Tuning a minibinder against a Streptomyces SRPBCC domain

The target is an SRPBCC domain-containing protein from Streptomyces microflavus, possibly just one domain of the full protein. The site spans a sheet of strands, the N-terminal loop and part of a helix, and is rich in arginine and threonine. The binder is an acidic, largely helical miniprotein of 67 residues. Every structure and every effect on binding here is computed rather than measured.

Target sequence: MPTGLTRDAGWEIGASRTIHRSPQAVWEFITGPEGAALWLSAEGPLPKEKGAPYRTADGTRGEIRSYHPGDRVRLTHGTSTVQVTVTPGSSEGRAVLRFHQERLASAEEREERRTYWKGVLDRVEAELA

Starting binder: MLTEEEIQELLDYYYKNKDKYNDGDYDTDDETSVVYAIVDDFLSQVDDFDWDDDDIQKIVRLIERLL

Predicted structure:
């Protein structure tokens, strides 16, 4: 089975980065209007309840599948699923931010999404620096 | 990448926490998604390196074989 292909969830990819801010600060940015526009291209702040719809600037649609404040959110993004997770880092003032996307259609899309999420992490790190 | 000791710690973490990941956040019939989520959470607590997803996928496959 090729790397990144799952039995049950199509192709999947993840990327993570340690951010030198508290988990709460990272979470508030990621779910706020500036963050959501950055990583999701969302119009407005990320909705905070299961089943809530959202739209992106490019017309992609989705909905929140689960929401755990300060911890993680799963949402649909077109035909894919995205999860964002924030966990405490090894010391105070640090957090690990992870983006994971599954139900991608191909290995090519997986590589494009790897590049996208790494770019997102670079920008978030710069914004919160 | 992971040592034998770290693999055992991950297995212990999986068994301790797996029911948490079955509680509506993941498709409970999607075994790979659950294993990935648990490995992802375990590795997210290690901040020495940015984990490459290709390496994470190898760990997921290893854990799946050991379950």

Each mutant is made from the current lead, initially the starting binder, and compared with it. Edits always name binder residues.

The first mutant carries Y21W and Q57F, and its predicted association with the target is favored over the starting binder's. In the first helix, Y21 has no steady partner, whereas W21 lies against target R72. In the third, Q57 touches target T3 and hydrogen-bonds to E12; F57 gives up that bond but spreads across T3, G4, T6 and E12. Either larger ring could help by covering more surface. Both edits carry forward.

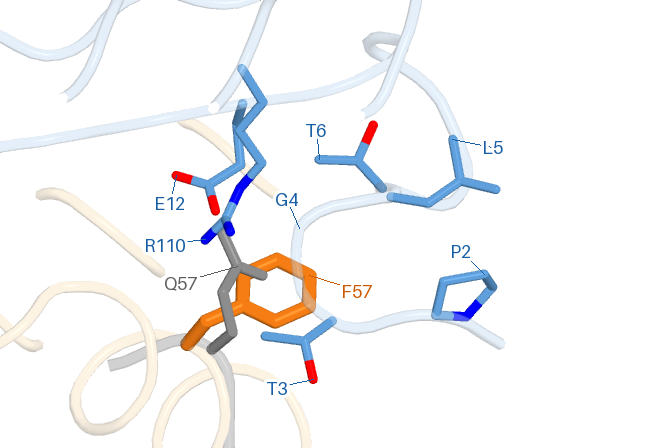
Q57F near target T3, G4, T6 and E12, with the old side chain gray, the new one orange and target residues blue. Throughout, dashed lines are the polar contacts of just the one model drawn; the text follows the consensus of the predictions, so the two can differ.

Next come E31K and D40N in the second helix, with no clear computed effect on binding. E31 only grazes target D8, and K31 finds no partner. N40 stays against target R98, replacing a salt bridge with a hydrogen bond, so a charge at 40 may be dispensable. The current lead stays.

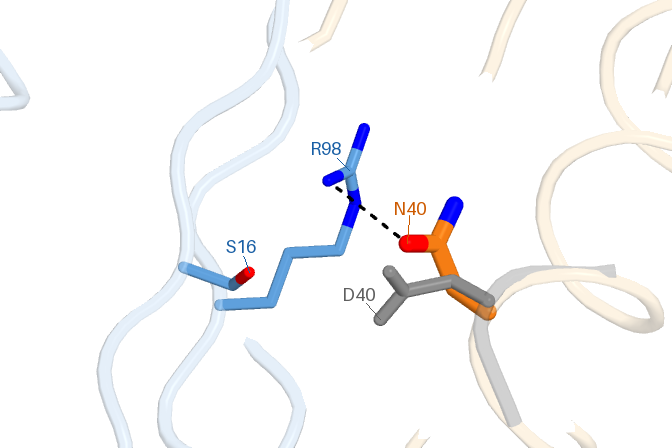
D40N beside target S16 and R98.

V46S versus the current lead is a predicted tie. Neither valine nor serine at this loop position steadily touches the target. Binder R61 gains contacts with the target's N-terminus without evident benefit, and the edit is dropped.

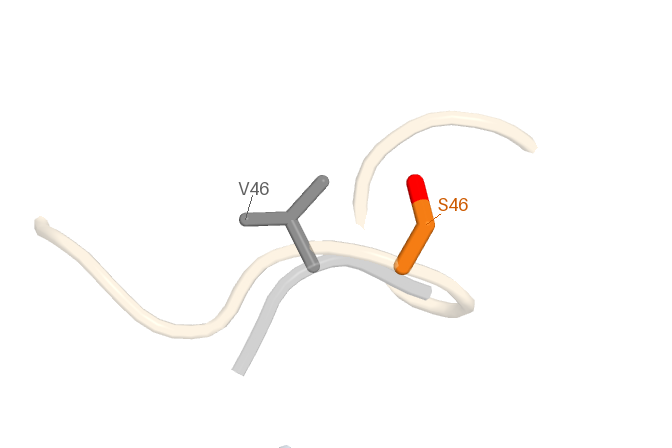
V46S, with the old binder overlaid on the new pose and no target residue close enough to draw.

With D23E and D48S, the modelled hold on the target is looser than the current lead's. Both aspartates sit in loops, D23 brushing target H68 and R72, and D48 brushing T18, S90 and R94. Neither replacement keeps a steady contact, but such faint losses explain little.

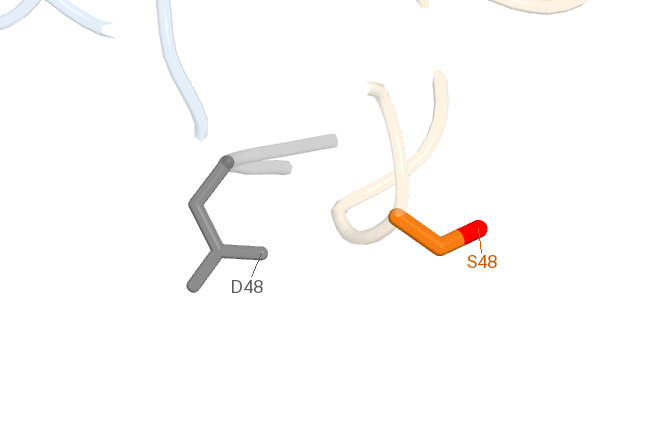
D48S, with the old binder overlaid on the new pose and no target residue within drawing range.

According to the prediction, the mutant with D48N and D53N binds worse than the current lead. Position 48 remains peripheral. In the third helix, N53 keeps the aspartate's contacts with target I13 and G14 but loses its salt bridge to R110, and binder W21 leaves target R72. The lost charge pairing is a plausible cause, though the edits cannot be separated.

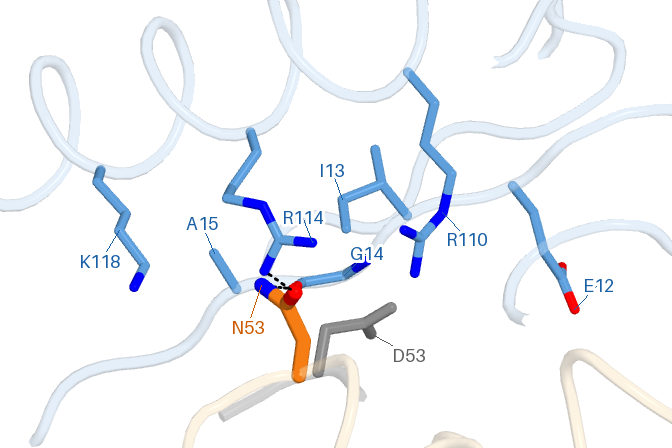
D53N among target E12, I13, G14, R110 and R114.

For the binder carrying D30S, predicted association is favored over the current lead's. This loop residue trades a salt bridge with target R103 for a hydrogen bond to E102. A small neutral hydroxyl may suit a patch that also holds the acidic D8 and E102. Nearby, binder D23 engages target S66 and binder D29 pairs with target R74, while binder Y26 lets go. D30S joins the lead.

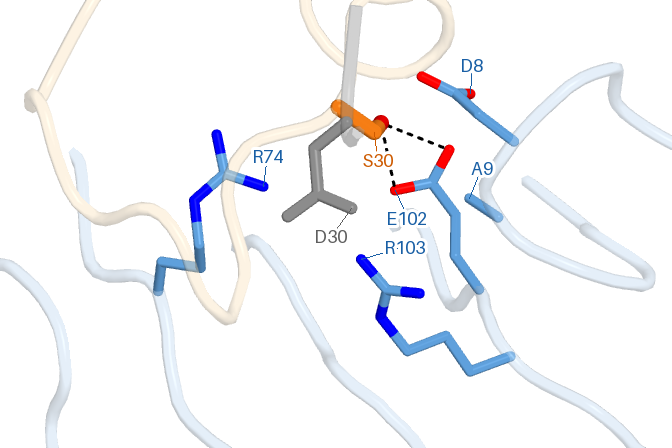
D30S near target D8, A9, E102 and R103.

F57W has a favorable computed effect on binding. Like phenylalanine, tryptophan rests on target T3 and G4, although the E12 contact drops out of this model. Its broader ring may cover the backbone exposed at the glycine better. The acids also shift, with binder D53 gaining target R114 and binder D54 losing R110. The edit is kept.

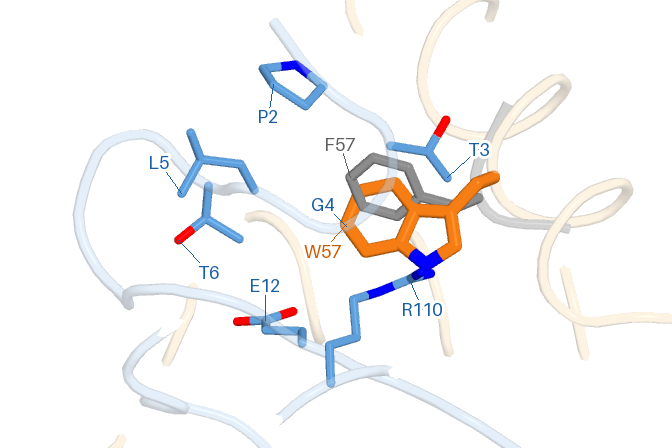
F57W beside target T3, G4, T6 and E12.

D41Q with S44Q versus the current lead gives a large predicted advantage to the lead. Both second-helix residues originally engage target R98, D41 through a salt bridge and S44 through a hydrogen bond. Q41 has no steady partner, and Q44 bonds to target T87 instead. Binder K20, W21 and Y36 lose contacts too, suggesting a wider disturbance.

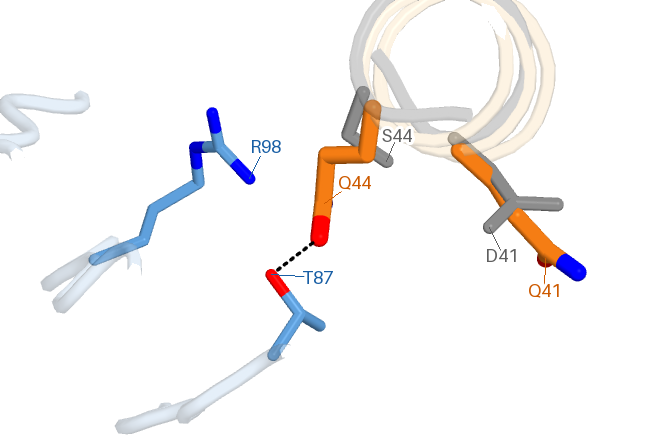
D41Q and S44Q near target T87 and R98, with the old binder overlaid on the new pose.

With D25E and T28H in the first loop, the modelled hold is looser than the current lead's. E25 loses the aspartate's light touch on target R65. T28 makes a backbone hydrogen bond with target R74, while H28 only skims R74 and E102. Either longer side chain might unsettle the loop.

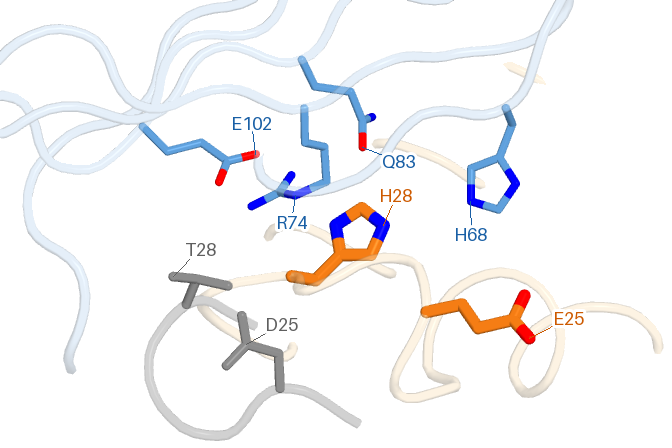
D25E and T28H near target H68, R74, Q83 and E102, with the old binder overlaid on the new pose.

According to the prediction, D41E binds far worse than the current lead. The charge is unchanged, yet the salt bridge to target R98 disappears, and binder K20, W21 and Y36 lose the same contacts as in the mutant containing D41Q. Position 41 seems to need aspartate's short reach, and charge alone is not enough.

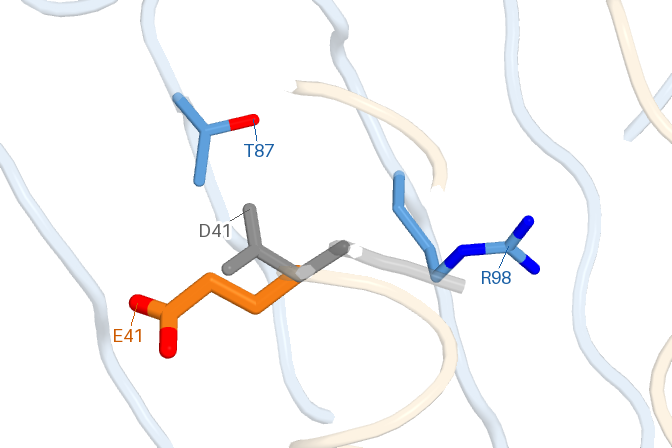
D41E near target T87 and R98.

For D50S, predicted association is strongly disfavored relative to the current lead. From the loop before the third helix, D50 lies against target R17 and hydrogen-bonds to both the backbone and side chain of T18. Serine keeps only the backbone bond, and binder D53 loses target R114. Serine is probably too small to replace a carboxylate here.

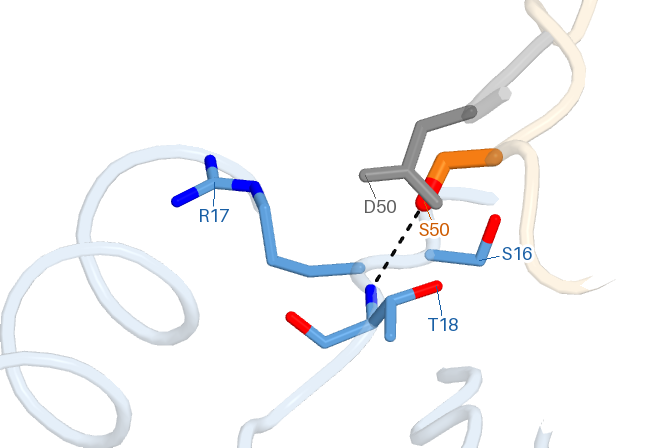
D50S beside target S16, R17 and T18.

Y26D with D27W has an unfavorable computed effect on binding. Y26 has no steady partner, while D26 forms salt bridges with target K50 and R65. W27 gives up the aspartate's bridge to R65 and backbone bond to R103, settling against target R72 and R74 instead. The new contacts look attractive and do not explain the decline, though the loop may pay a price for rearranging.

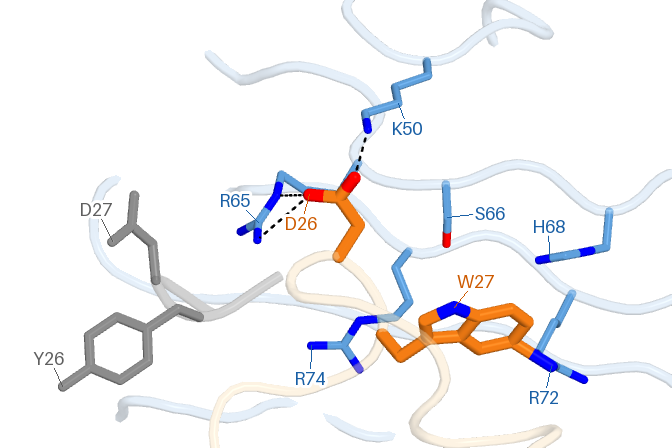
Y26D and D27W near target K50, R65, R72 and R74, with the old binder overlaid on the new pose.

D23P versus the current lead is a large predicted win for the lead. D23 now hydrogen-bonds to target S66 and forms a salt bridge with R72, and proline makes no steady contact. Losing those polar links probably matters, and proline's rigid backbone may add to the cost.

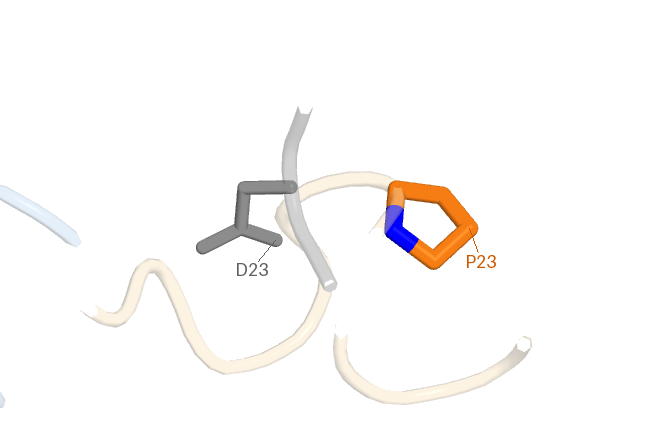
D23P, with the old binder overlaid on the new pose and no target residue near enough to show.

With D50N and R61G, the modelled hold is looser than the current lead's. N50 stays on target R17 and the T18 backbone but, like serine, misses the T18 side chain. G61 abandons arginine's contacts with target M1, P2 and L5, and glycine tends to destabilize helices. Either edit could contribute, although the milder decline than with D50S hints that asparagine is the closer substitute.

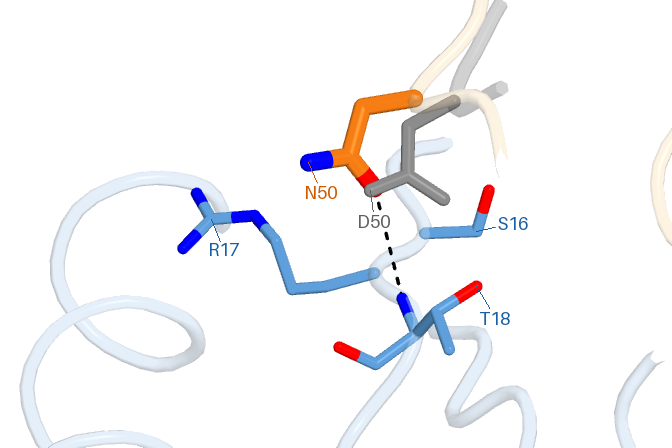
D50N beside target S16, R17 and T18.

According to the prediction, the mutant with D29Q and D40A binds better than the current lead. In the loop, D29 by now only grazes target R103, whereas Q29 rests against R74. A40 still touches target R98 without a salt bridge, echoing the earlier N40. Glutamine's reach or alanine's preference for helices could be responsible. Both edits carry forward.

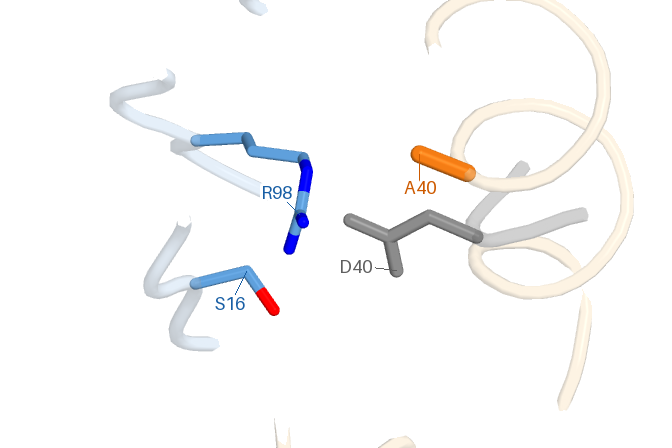
D40A beside target S16 and R98.

For the binder carrying D23Y and D25E, predicted association is strongly disfavored relative to the current lead. Y23 touches target S66 and R74 and hydrogen-bonds to R72, but loses the aspartate's R72 salt bridge and its bonds to S66 and H68. E25 loses a salt bridge to target R65, and binder T28 comes away as well. This loop appears to depend on short acids.

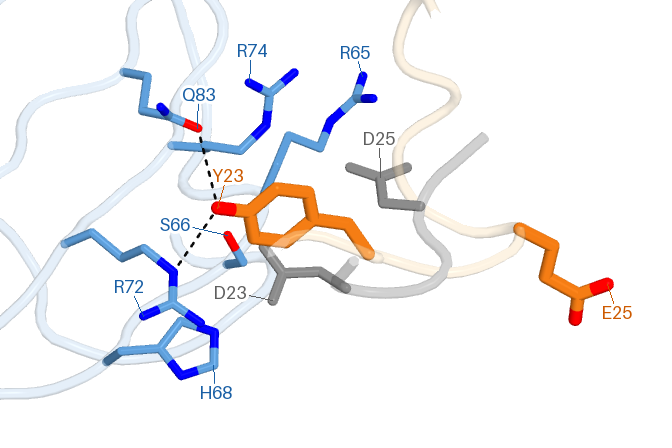
D23Y and D25E among target R65, S66, H68, R72 and R74.

T28H alone has a neutral computed effect on binding. Threonine touches target R65 and T81 and bonds to R74; histidine bonds to R65, touches T76 and makes backbone bonds with R74 and T81. The trade looks even, which casts suspicion on D25E in their earlier pairing, though the lead has changed since. The edit is not kept.

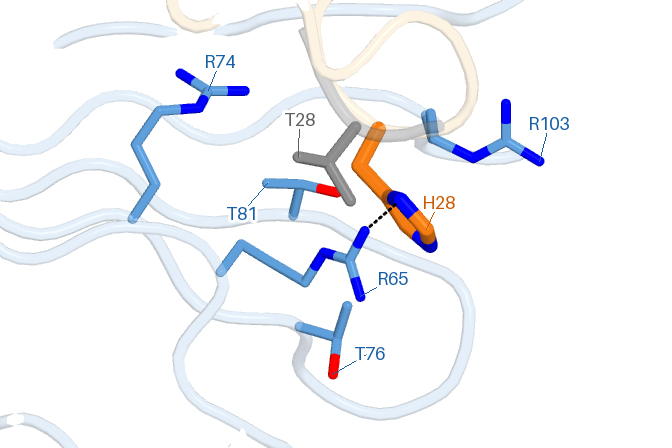
T28H among target R65, R74, T76 and T81.

A40S with D52E versus the current lead is a predicted draw. S40 remains against target R98 and adds a backbone hydrogen bond. In its loop, D52 only brushes target R114 and K118, while E52 forms a salt bridge with K118. Such bridges may add little when exposed to water, and the lead is unchanged.

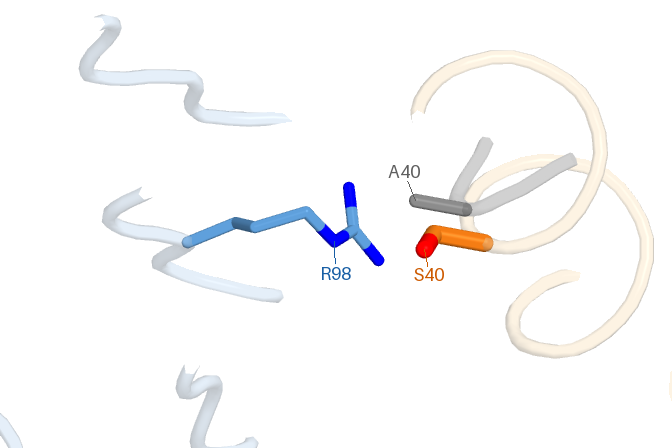
A40S beside target R98.

With S30L and S33T, the modelled hold is looser than the current lead's. S30 now just grazes target A9, while L30 presses against D8 and A9. In the second helix, T33 keeps serine's contact with target E102 and adds a hydrogen bond to E12. Meanwhile, binder D23, T28 and Q29 lose contacts with target S66, R65 and R74, respectively, so the added bulk may displace the loop.

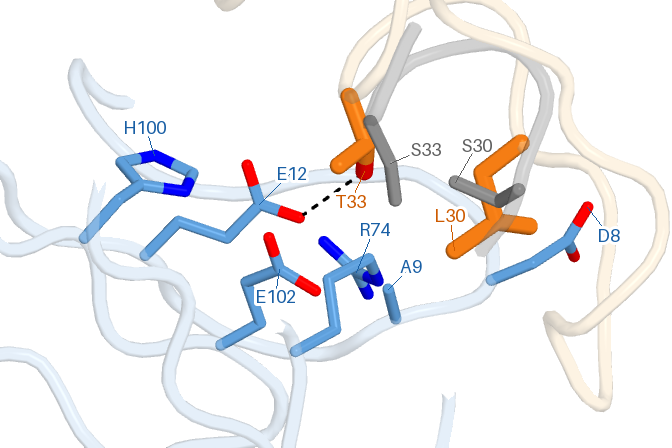
S30L and S33T near target D8, A9, E12 and E102.

The best design overall carries Y21W, D29Q, D30S, D40A and Q57W, the last reached through phenylalanine. It is predicted to bind far better than the starting binder, with a confidently modelled interface.

Final binder: MLTEEEIQELLDYYYKNKDKWNDGDYDTQSETSVVYAIVADFLSQVDDFDWDDDDIWKIVRLIERLL

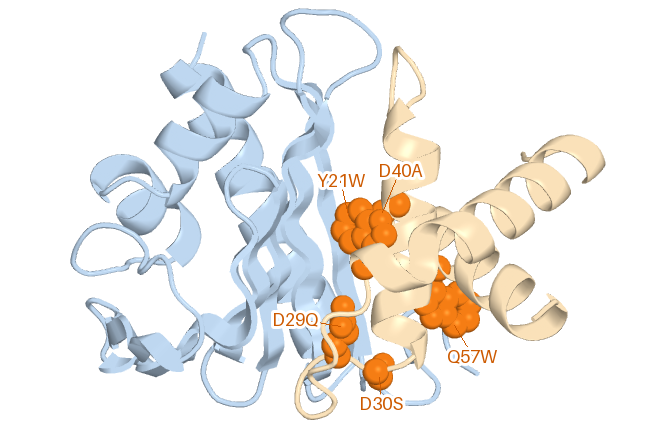
The final complex, with the target pale blue, the binder pale orange and side chains that differ from the start as orange spheres.

The predictions favor aromatic rings at either end of the interface: tryptophan at binder position 57 over target T3, G4 and E12, and, less certainly because it never changes alone, at 21 against target R72 and T85. Between them, binder Y36 lies on target H100.

They also favor short, well-placed acids. Binder D23 meets target S66, H68 and R72, binder D25 and D27 pair with target R65, and binder D53 and D54 face the target's R110 and R114 patch. Aspartate is preferred at binder positions 41 and 50 too, even though neither shows a steady contact in the final model. Elsewhere, neutral residues do well: serine at 30, glutamine at 29 against target R74, and a small side chain at 40 against target R98.

The changes to avoid, by these predictions, are lengthening or replacing the key aspartates, even with glutamate, and probably adding bulk around 30 and 33. Despite all its arginines, this target appears to reward the placement of a charge more than the amount.